Student: The target is tRNA-specific adenosine deaminase from Methylacidiphilum: MKTDQLEVDNYFMGKALEQAIEAFEKGEVPIGAVIVRDQKILGMGRNRVEECCDVTAHAEIEAIRNAQLLLGDWRLTATTMYVTKEPCLMCYGAILLSRIARVVFGIEDPKKGIFQPRTFFFNGGKKLEITSGIRSEESLELMKRFFFALRNKKRELPLCDIEIS

The starting binder is a nanobody: QVQLVESGGGLVQAGGSLRLSCAASESILSFGEMGWFRQAPGPEREFVATITPRLGLTYYRNSVKGRFTISRDNAKNTVYLQMNNMKPEDTAVYYCAADPPNRYVEGYTWAYWGQGTQVTVSS

Structure prediction before any mutation:
Amino acid sequence: MKTDQLEVDNYFMGKALEQAIEAFEKGEVPIGAVIVRDQKILGMGRNRVEECCDVTAHAEIEAIRNAQLLLGDWRLTATTMYVTKEPCLMCYGAILLSRIARVVFGIEDPKKGIFQPRTFFFNGGKKLEITSGIRSEESLELMKRFFFALRNKKRELPLCDIEIS
Amino acid sequence: QVQLVESGGGLVQAGGSLRLSCAASESILSFGEMGWFRQAPGPEREFVATITPRLGLTYYRNSVKGRFTISRDNAKNTVYLQMNNMKPEDTAVYYCAADPPNRYVEGYTWAYWGQGTQVTVSS
Repeated sequence: MKTDQLEVDNYFMGKALEQAIEAFEKGEVPIGAVIVRDQKILGMGRNRVEECCDVTAHAEIEAIRNAQLLLGDWRLTATTMYVTKEPCLMCYGAILLSRIARVVFGIEDPKKGIFQPRTFFFNGGKKLEITSGIRSEESLELMKRFFFALRNKKRELPLCDIEIS
Repeated sequence: QVQLVESGGGLVQAGGSLRLSCAASESILSFGEMGWFRQAPGPEREFVATITPRLGLTYYRNSVKGRFTISRDNAKNTVYLQMNNMKPEDTAVYYCAADPPNRYVEGYTWAYWGQGTQVTVSS
């Protein structure tokens, strides 16, 4: 039975959105990511920058680390990353170094998401496949709610939660 | 065991409206996503609309956008599908489905399904 790629992409973007919702509820910029191979989730991640006091604690990085841990291998060949927002330069670097074959994202980042990922950063000479705009309305709404709440409501955001023994 | 029970199906004339309900046996806040699917004779079950019960984010199949509205009532553990301006091609068995958050899946399928409710739109 043939599987429609758009249907598969919508499904797994939904799983990335669940991670973004968790980030939202934790007071983080609401970005989520999942890594998939053969329709099996290998890793999930959400933004934890405030929680970890770590500028690199992006959804993509967490998803990559979790997938590598599950496989026992740093190489994520033949995988697709689903991420609710276009990756930044740092995360594209991690995606390329980990040998992820395809990235599917929701909303574009017009300031940080310049056009180079399609043509400029090949790992081993291989082209990274990019699909954009999947379930982008939900990602956009979640981002709008987050930044509206920051501007218009008093609240405490978690700083760093580091346990020192 | 999670149970989903659909109601509100029936016969309606083209252009009419129906409201489907899906009552869950537990708090819908425990799910990452809930939604409606439909199956007409012959073709595969197709997505109709989804909602994230915790934040109310909705997503629609293009062919129903603007005509159908998914909503939830967390106090009643119920998700609704308001179907307006119905067309004969909306005739199908409608299924409610739900998925727990953070589920590591092996395939694109939802964890819990209702038994379905028939919706028939006459010309």

Where do they meet?

Tutor: With each chain numbered sequentially, the binder's CDR2 loop covers target helices around Ile21 and Glu138, while CDR3 reaches from target Tyr11 to the strand bearing Ile41. All structures and binding effects here are computed rather than measured.

Student: The first step is Val105Gly + Thr109Gln in CDR3. Valine touches target Tyr11, Phe12 and Ile41, sharing a backbone hydrogen bond with Ile41; threonine's backbone bonds to Tyr11. What happens?

Tutor: The calculation strongly favors the pair, making it the running best. Both new residues only graze the target, while binder Pro100 gains a backbone bond to target Lys15. Glycine may let the loop resettle, but the contacts hardly explain the gain.

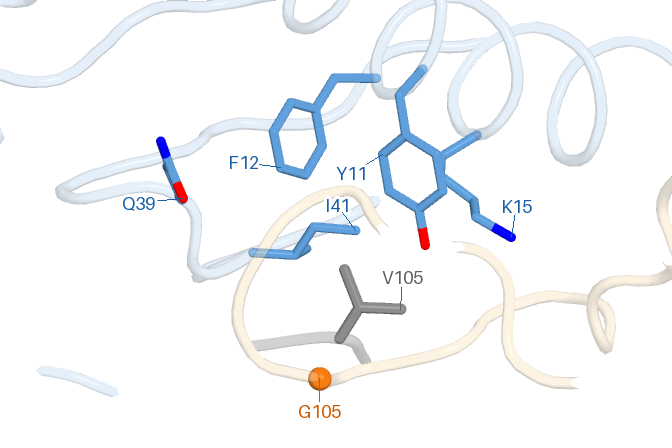
Val105Gly near target Tyr11, Phe12 and Ile41, with the old residue gray, the new orange and the target blue. These views use one predicted model apiece and draw its polar contacts as dashes; the discussion ignores those that don't recur across predictions.

Student: And Arg103Phe + Gly107Thr? This CDR3 arginine brushes target Tyr11 and Lys15; glycine bonds backbone to backbone with target Gln39.

Tutor: It is strongly disfavored, with no reliable placement of the binder. Threonine may distort a backbone shape that glycine allows.

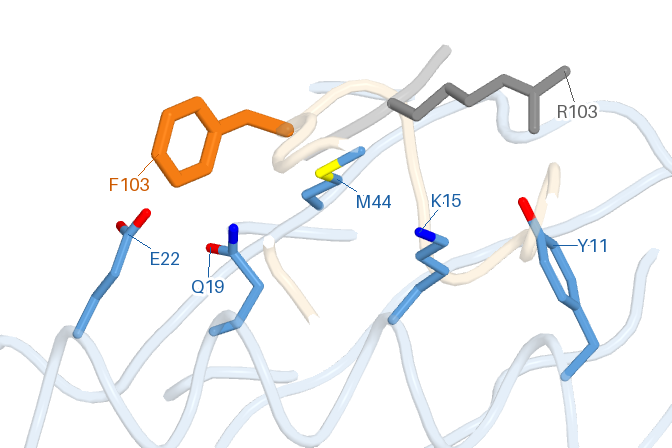
Arg103Phe, overlaid on the earlier pose, near target Tyr11, Lys15 and Met44.

Student: What about Tyr59Arg + Asn102Phe? The CDR2 tyrosine touches target Asn10, Arg135 and Glu138; the CDR3 asparagine hydrogen-bonds to target Glu18 and Gln19 and touches Met44.

Tutor: This is favored and becomes the running best. Arginine trades a hydrogen bond to Asn10 for a salt bridge with Glu138, despite positive Arg135 nearby. Phenylalanine loses both bonds but still meets Met44. Either charge pairing or nonpolar packing could be responsible.

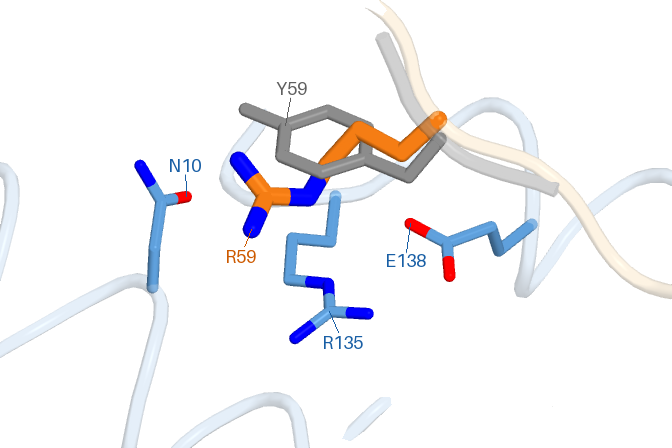
Tyr59Arg beside target Asn10, Arg135 and Glu138.

Student: Next is Leu55Ile + Arg59Tyr in CDR2. Leucine rests against target Ile21 and Phe24, and arginine pairs with target Glu138.

Tutor: The calculation strongly disfavors it. Isoleucine loses Phe24, perhaps because it branches closer to the backbone, and tyrosine regains its bond to target Asn10 but forfeits the salt bridge.

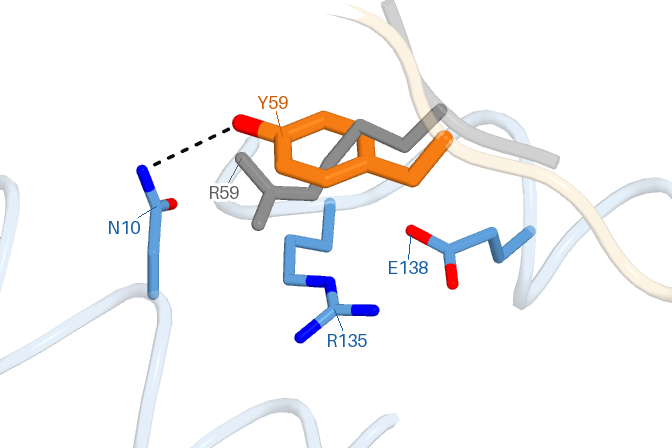
Arg59Tyr beside target Asn10, Arg135 and Glu138.

Student: How does Arg54Leu + Tyr108Arg fare? The CDR2 arginine touches target Ile21 and pairs with Glu25; the CDR3 tyrosine lies against target Glu7, Val8, Tyr11 and Gln39.

Tutor: It is heavily disfavored, and the docking becomes uncertain. Removing a salt bridge while putting charge on a partly nonpolar patch may undermine both loops.

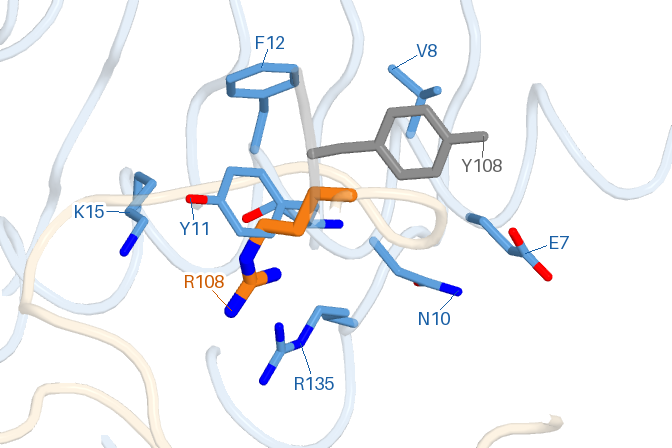
Tyr108Arg, overlaid on the earlier pose, near target Glu7, Val8 and Tyr11.

Student: And Leu57Phe + Tyr108Ile? The CDR2 leucine touches target Ile21, Glu141 and Leu142, and tyrosine covers that same patch.

Tutor: Strongly disfavored. Phenylalanine leaves Ile21 for target Glu138 and Arg145, and binder Thr52 and Arg54 lose Ile21 too. Isoleucine adds target Thr3 and Phe12 but drops Gln39. The new ring may lever CDR2 off Ile21.

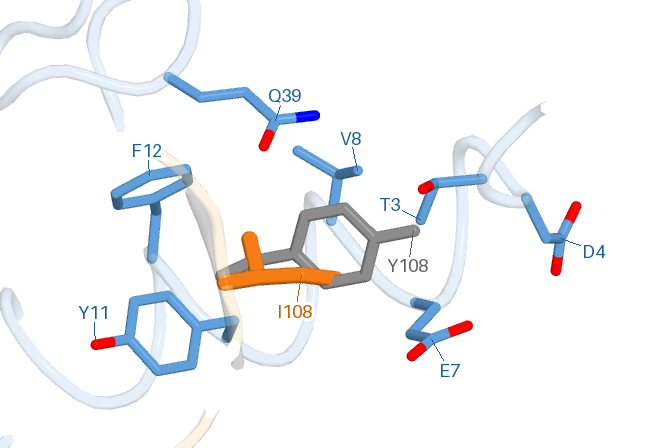
Tyr108Ile among target Glu7, Val8, Tyr11 and Phe12.

Student: What of Arg54Trp + Pro101Lys? Arginine meets target Ile21 and Glu25, and the CDR3 proline rests on target Glu18.

Tutor: The calculation disfavors it. Tryptophan touches and hydrogen-bonds to Glu25, probably a poor substitute for the salt bridge, while lysine scarcely reaches Glu18.

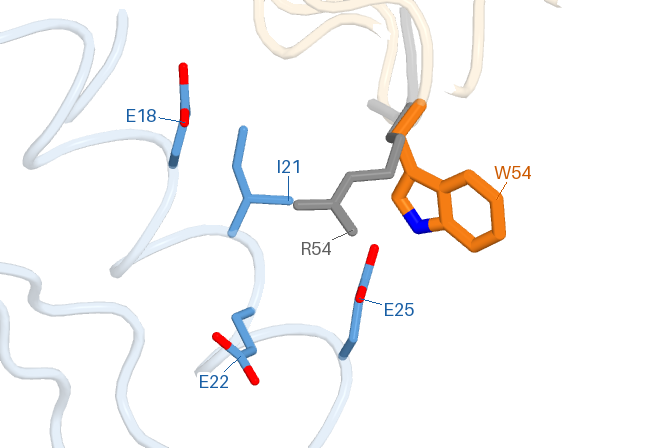
Arg54Trp near target Glu18, Ile21 and Glu25.

Student: Then comes Arg54Gly + Arg59Lys, replacing the partners of target Glu25 and Glu138.

Tutor: That is strongly disfavored, leaving no trustworthy complex. Lysine keeps its charge but glycine cannot pair with Glu25, which may be the larger cost.

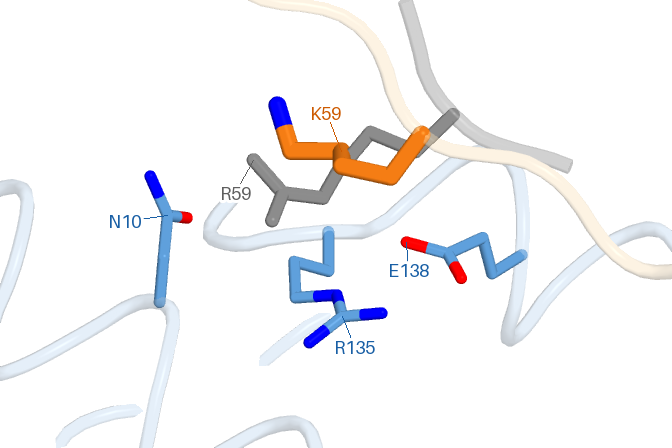
Arg59Lys beside target Asn10, Arg135 and Glu138.

Student: And Pro53Ile + Trp110Phe? The CDR2 proline has no consistent target contact; the CDR3 tryptophan leans on target Tyr11.

Tutor: The calculation favors this pair, which carries forward as the running best. Isoleucine also lacks a steady contact, and phenylalanine keeps Tyr11. A freer backbone or smaller ring might help, but the contacts leave the cause open.

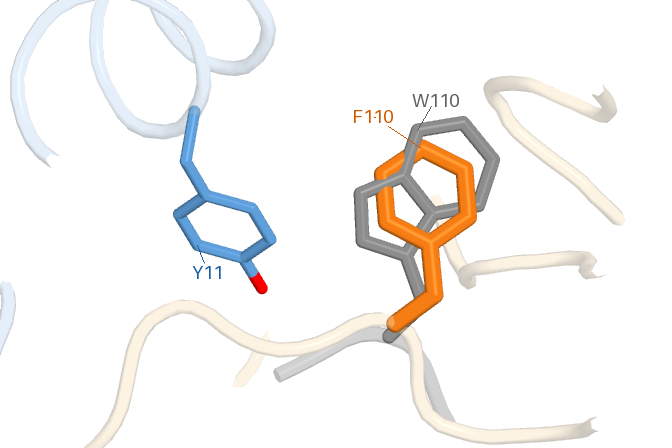
Trp110Phe beside target Tyr11.

Student: What about Glu33Tyr + Arg103Phe? The CDR1 glutamate pairs with target Arg135, and the binder's arginine now hydrogen-bonds to target Tyr11.

Tutor: It is strongly disfavored, with no dependable pose. Losing either polar link could matter. Arg103Phe has now fared badly twice, though never alone.

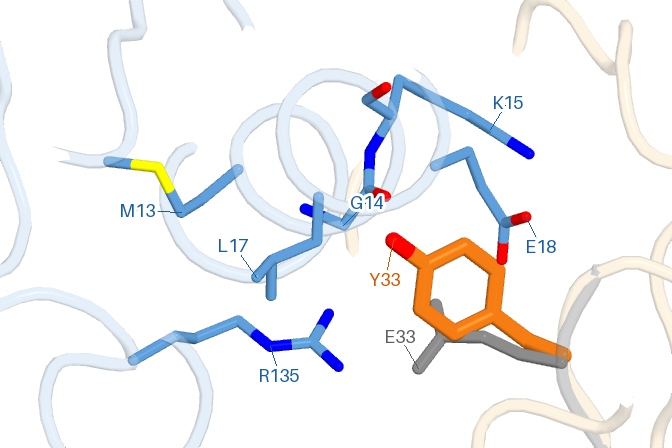
Glu33Tyr, overlaid on the earlier pose, near target Glu18 and Arg135.

Student: Next is Gly32Asn + Arg59Ser. The CDR1 glycine skims target Glu18, and arginine pairs with target Glu138.

Tutor: The calculation heavily disfavors it and cannot place the binder reliably. Short, neutral serine presumably leaves Glu138 without its partner.

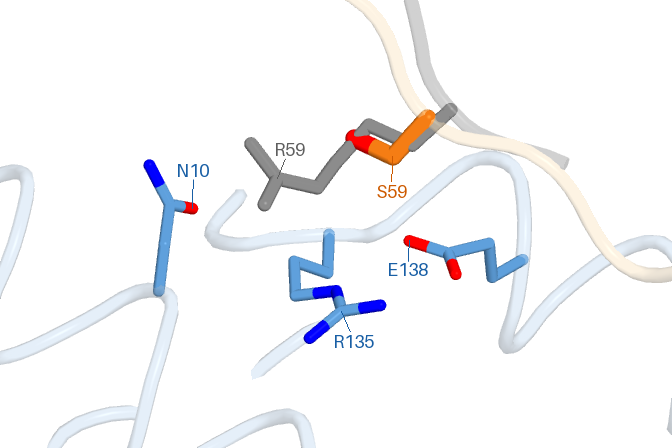
Arg59Ser beside target Asn10, Arg135 and Glu138.

Student: And Arg54Tyr + Asp99Gln? Arginine now pairs with target Glu18 and Glu25; the CDR3 aspartate bonds to target Tyr11 and pairs with Lys15.

Tutor: This step is strongly disfavored, its geometry unresolved. Both replacements are neutral, so lost salt bridges are a likely cause.

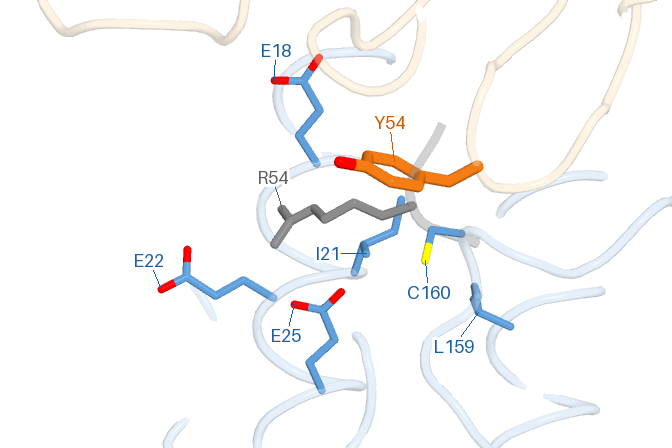
Arg54Tyr near target Glu18, Ile21 and Glu25.

Student: How about Leu57His + Arg59Trp? Leucine spans target Ile21, Glu138, Glu141 and Leu142, beside the arginine's salt bridge.

Tutor: It is disfavored by a wide margin, and no clear pose emerges. Histidine may be too polar for leucine's place, while tryptophan adds bulk without charge.

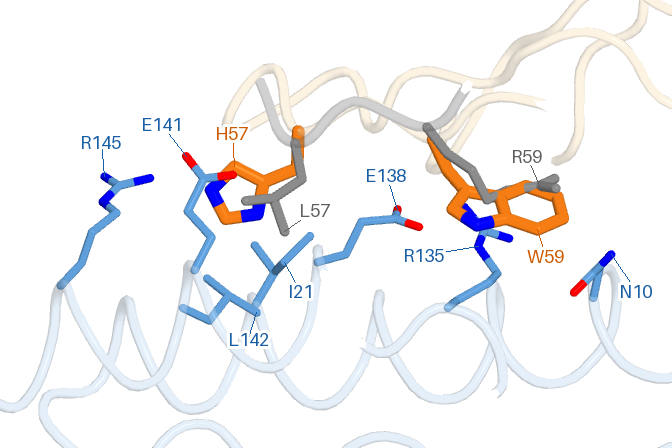
Leu57His + Arg59Trp near target Ile21, Glu138 and Leu142.

Student: And Pro100Tyr + Tyr108His in CDR3? Proline's backbone bonds to target Lys15; tyrosine covers the patch around target Val8.

Tutor: The calculation strongly disfavors them, with placement again uncertain. Proline may hold the loop's shape, and histidine offers less nonpolar surface than tyrosine.

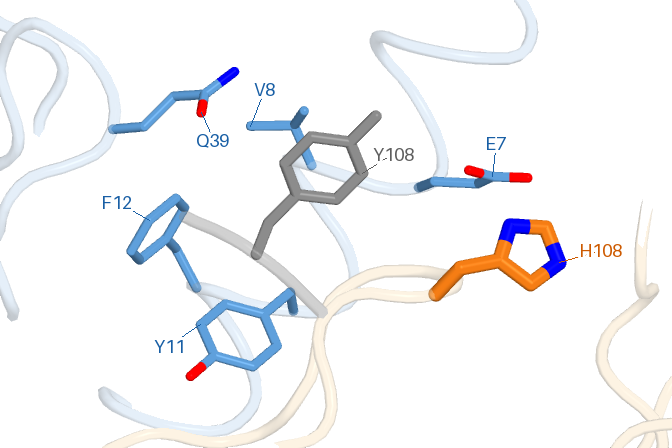
Tyr108His, overlaid on the earlier pose, near target Glu7, Val8 and Tyr11.

Student: What does Thr52Phe + Phe110Leu do? The CDR2 threonine touches target Ile21, and the old phenylalanine touches target Tyr11.

Tutor: It is strongly disfavored. The new ring keeps Ile21 and adds target Gly14, Leu17, Glu18 and Arg135, but leucine loses Tyr11, and binder Asp99 loses its hydrogen bond there. The extra contacts may reflect crowding, or fail to offset those losses.

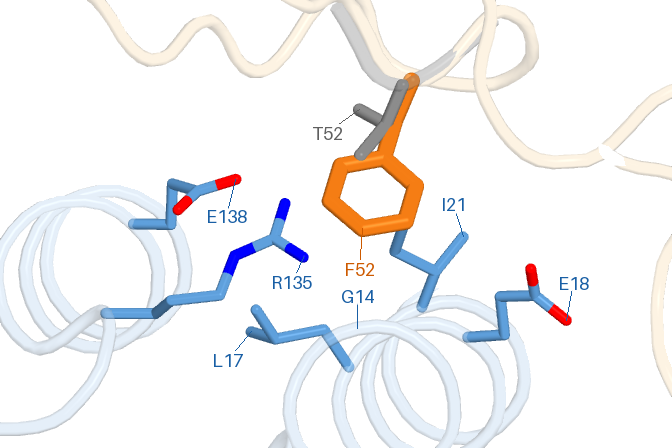
Thr52Phe among target Gly14, Leu17, Glu18 and Ile21.

Student: And Arg59Tyr + Glu106Trp? Arginine pairs with target Glu138; the CDR3 glutamate only brushes target Asp38, Gln39 and Lys40.

Tutor: The pair is disfavored. Tryptophan settles against Asp38 and Lys40, and tyrosine bonds to target Asn10, apparently too little to repay the lost salt bridge.

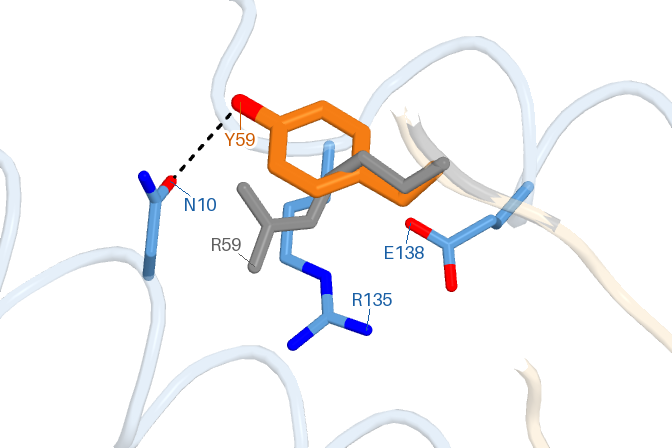
Arg59Tyr with target Asn10, Arg135 and Glu138.

Student: What about Thr52Arg + Leu55Met? Both old residues touch target Ile21; leucine also meets Phe24 and bonds through its backbone to target Arg145.

Tutor: Heavily disfavored, with no convincing pose. Arginine, like phenylalanine before it, may be too large for position 52, though methionine could also contribute.

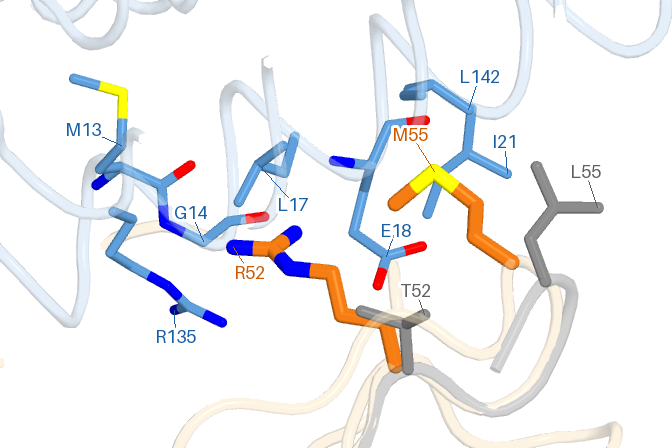
Thr52Arg + Leu55Met, overlaid on the earlier pose, near target Leu17, Ile21 and Leu142.

Student: And Asp99Tyr + Gly105Tyr? Aspartate engages target Tyr11 and Lys15; glycine grazes target Gln39 and Lys40.

Tutor: The calculation strongly disfavors it. Binder Tyr99 touches Tyr11 without either polar link, and Tyr105 hardly meets Lys40. Binder Gly107 loses its bond to Gln39 and Phe110 loses Tyr11, suggesting that the added bulk displaces CDR3.

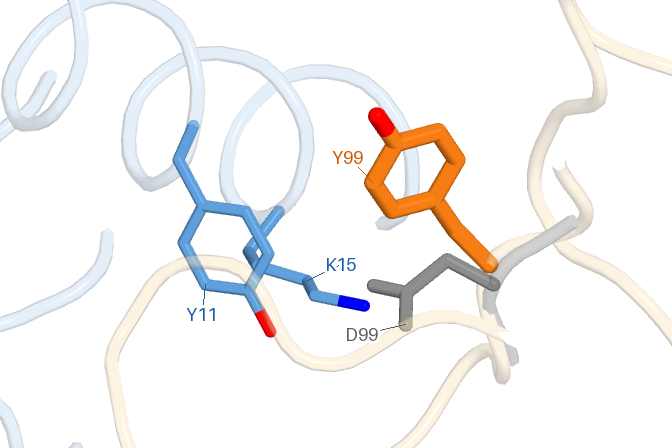
Asp99Tyr beside target Tyr11 and Lys15.

Student: Which design is best overall?

Tutor: The one carrying Pro53Ile + Tyr59Arg + Asn102Phe + Val105Gly + Thr109Gln + Trp110Phe, strongly favored over the start and with a confidently predicted interface: QVQLVESGGGLVQAGGSLRLSCAASESILSFGEMGWFRQAPGPEREFVATITIRLGLTRYRNSVKGRFTISRDNAKNTVYLQMNNMKPEDTAVYYCAADPPFRYGEGYQFAYWGQGTQVTVSS

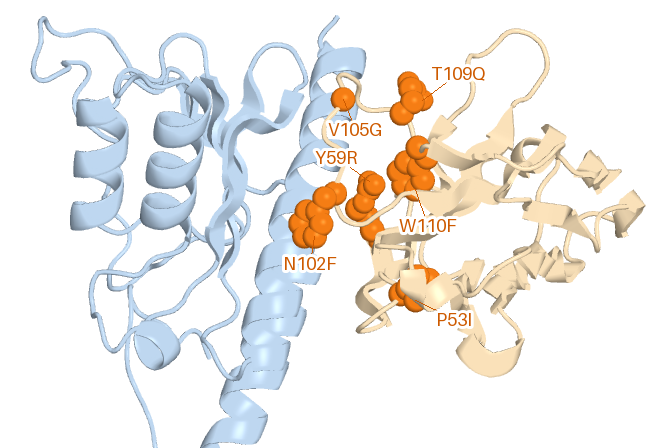
The final complex, with the target pale blue, the binder pale orange and side chains changed from the start as orange spheres.

Student: So what does this target want from a binder?

Tutor: The predictions favor matched charges around nonpolar patches. Binder Arg54 pairs with target Glu18 and Glu25, Arg59 with target Glu138, and Lys65 with target Glu137. The binder's acidic Glu33 and Asp99 meet target Arg135 and Lys15, respectively.

Around target Ile21, they favor a small threonine at binder position 52 and leucines at 55 and 57. Around target Tyr11, they favor aromatic rings at binder 108 and 110, with hydrogen bonds from Asp99 and Arg103. The preferred CDR3 also has prolines at 100 and 101, glycines at 105 and 107, and Phe102 against target Met44.

They argue against neutralizing those salt bridges, enlarging the residues around Ile21, or removing the rings beside Tyr11. Because the edits come in pairs, each single-position preference remains an inference.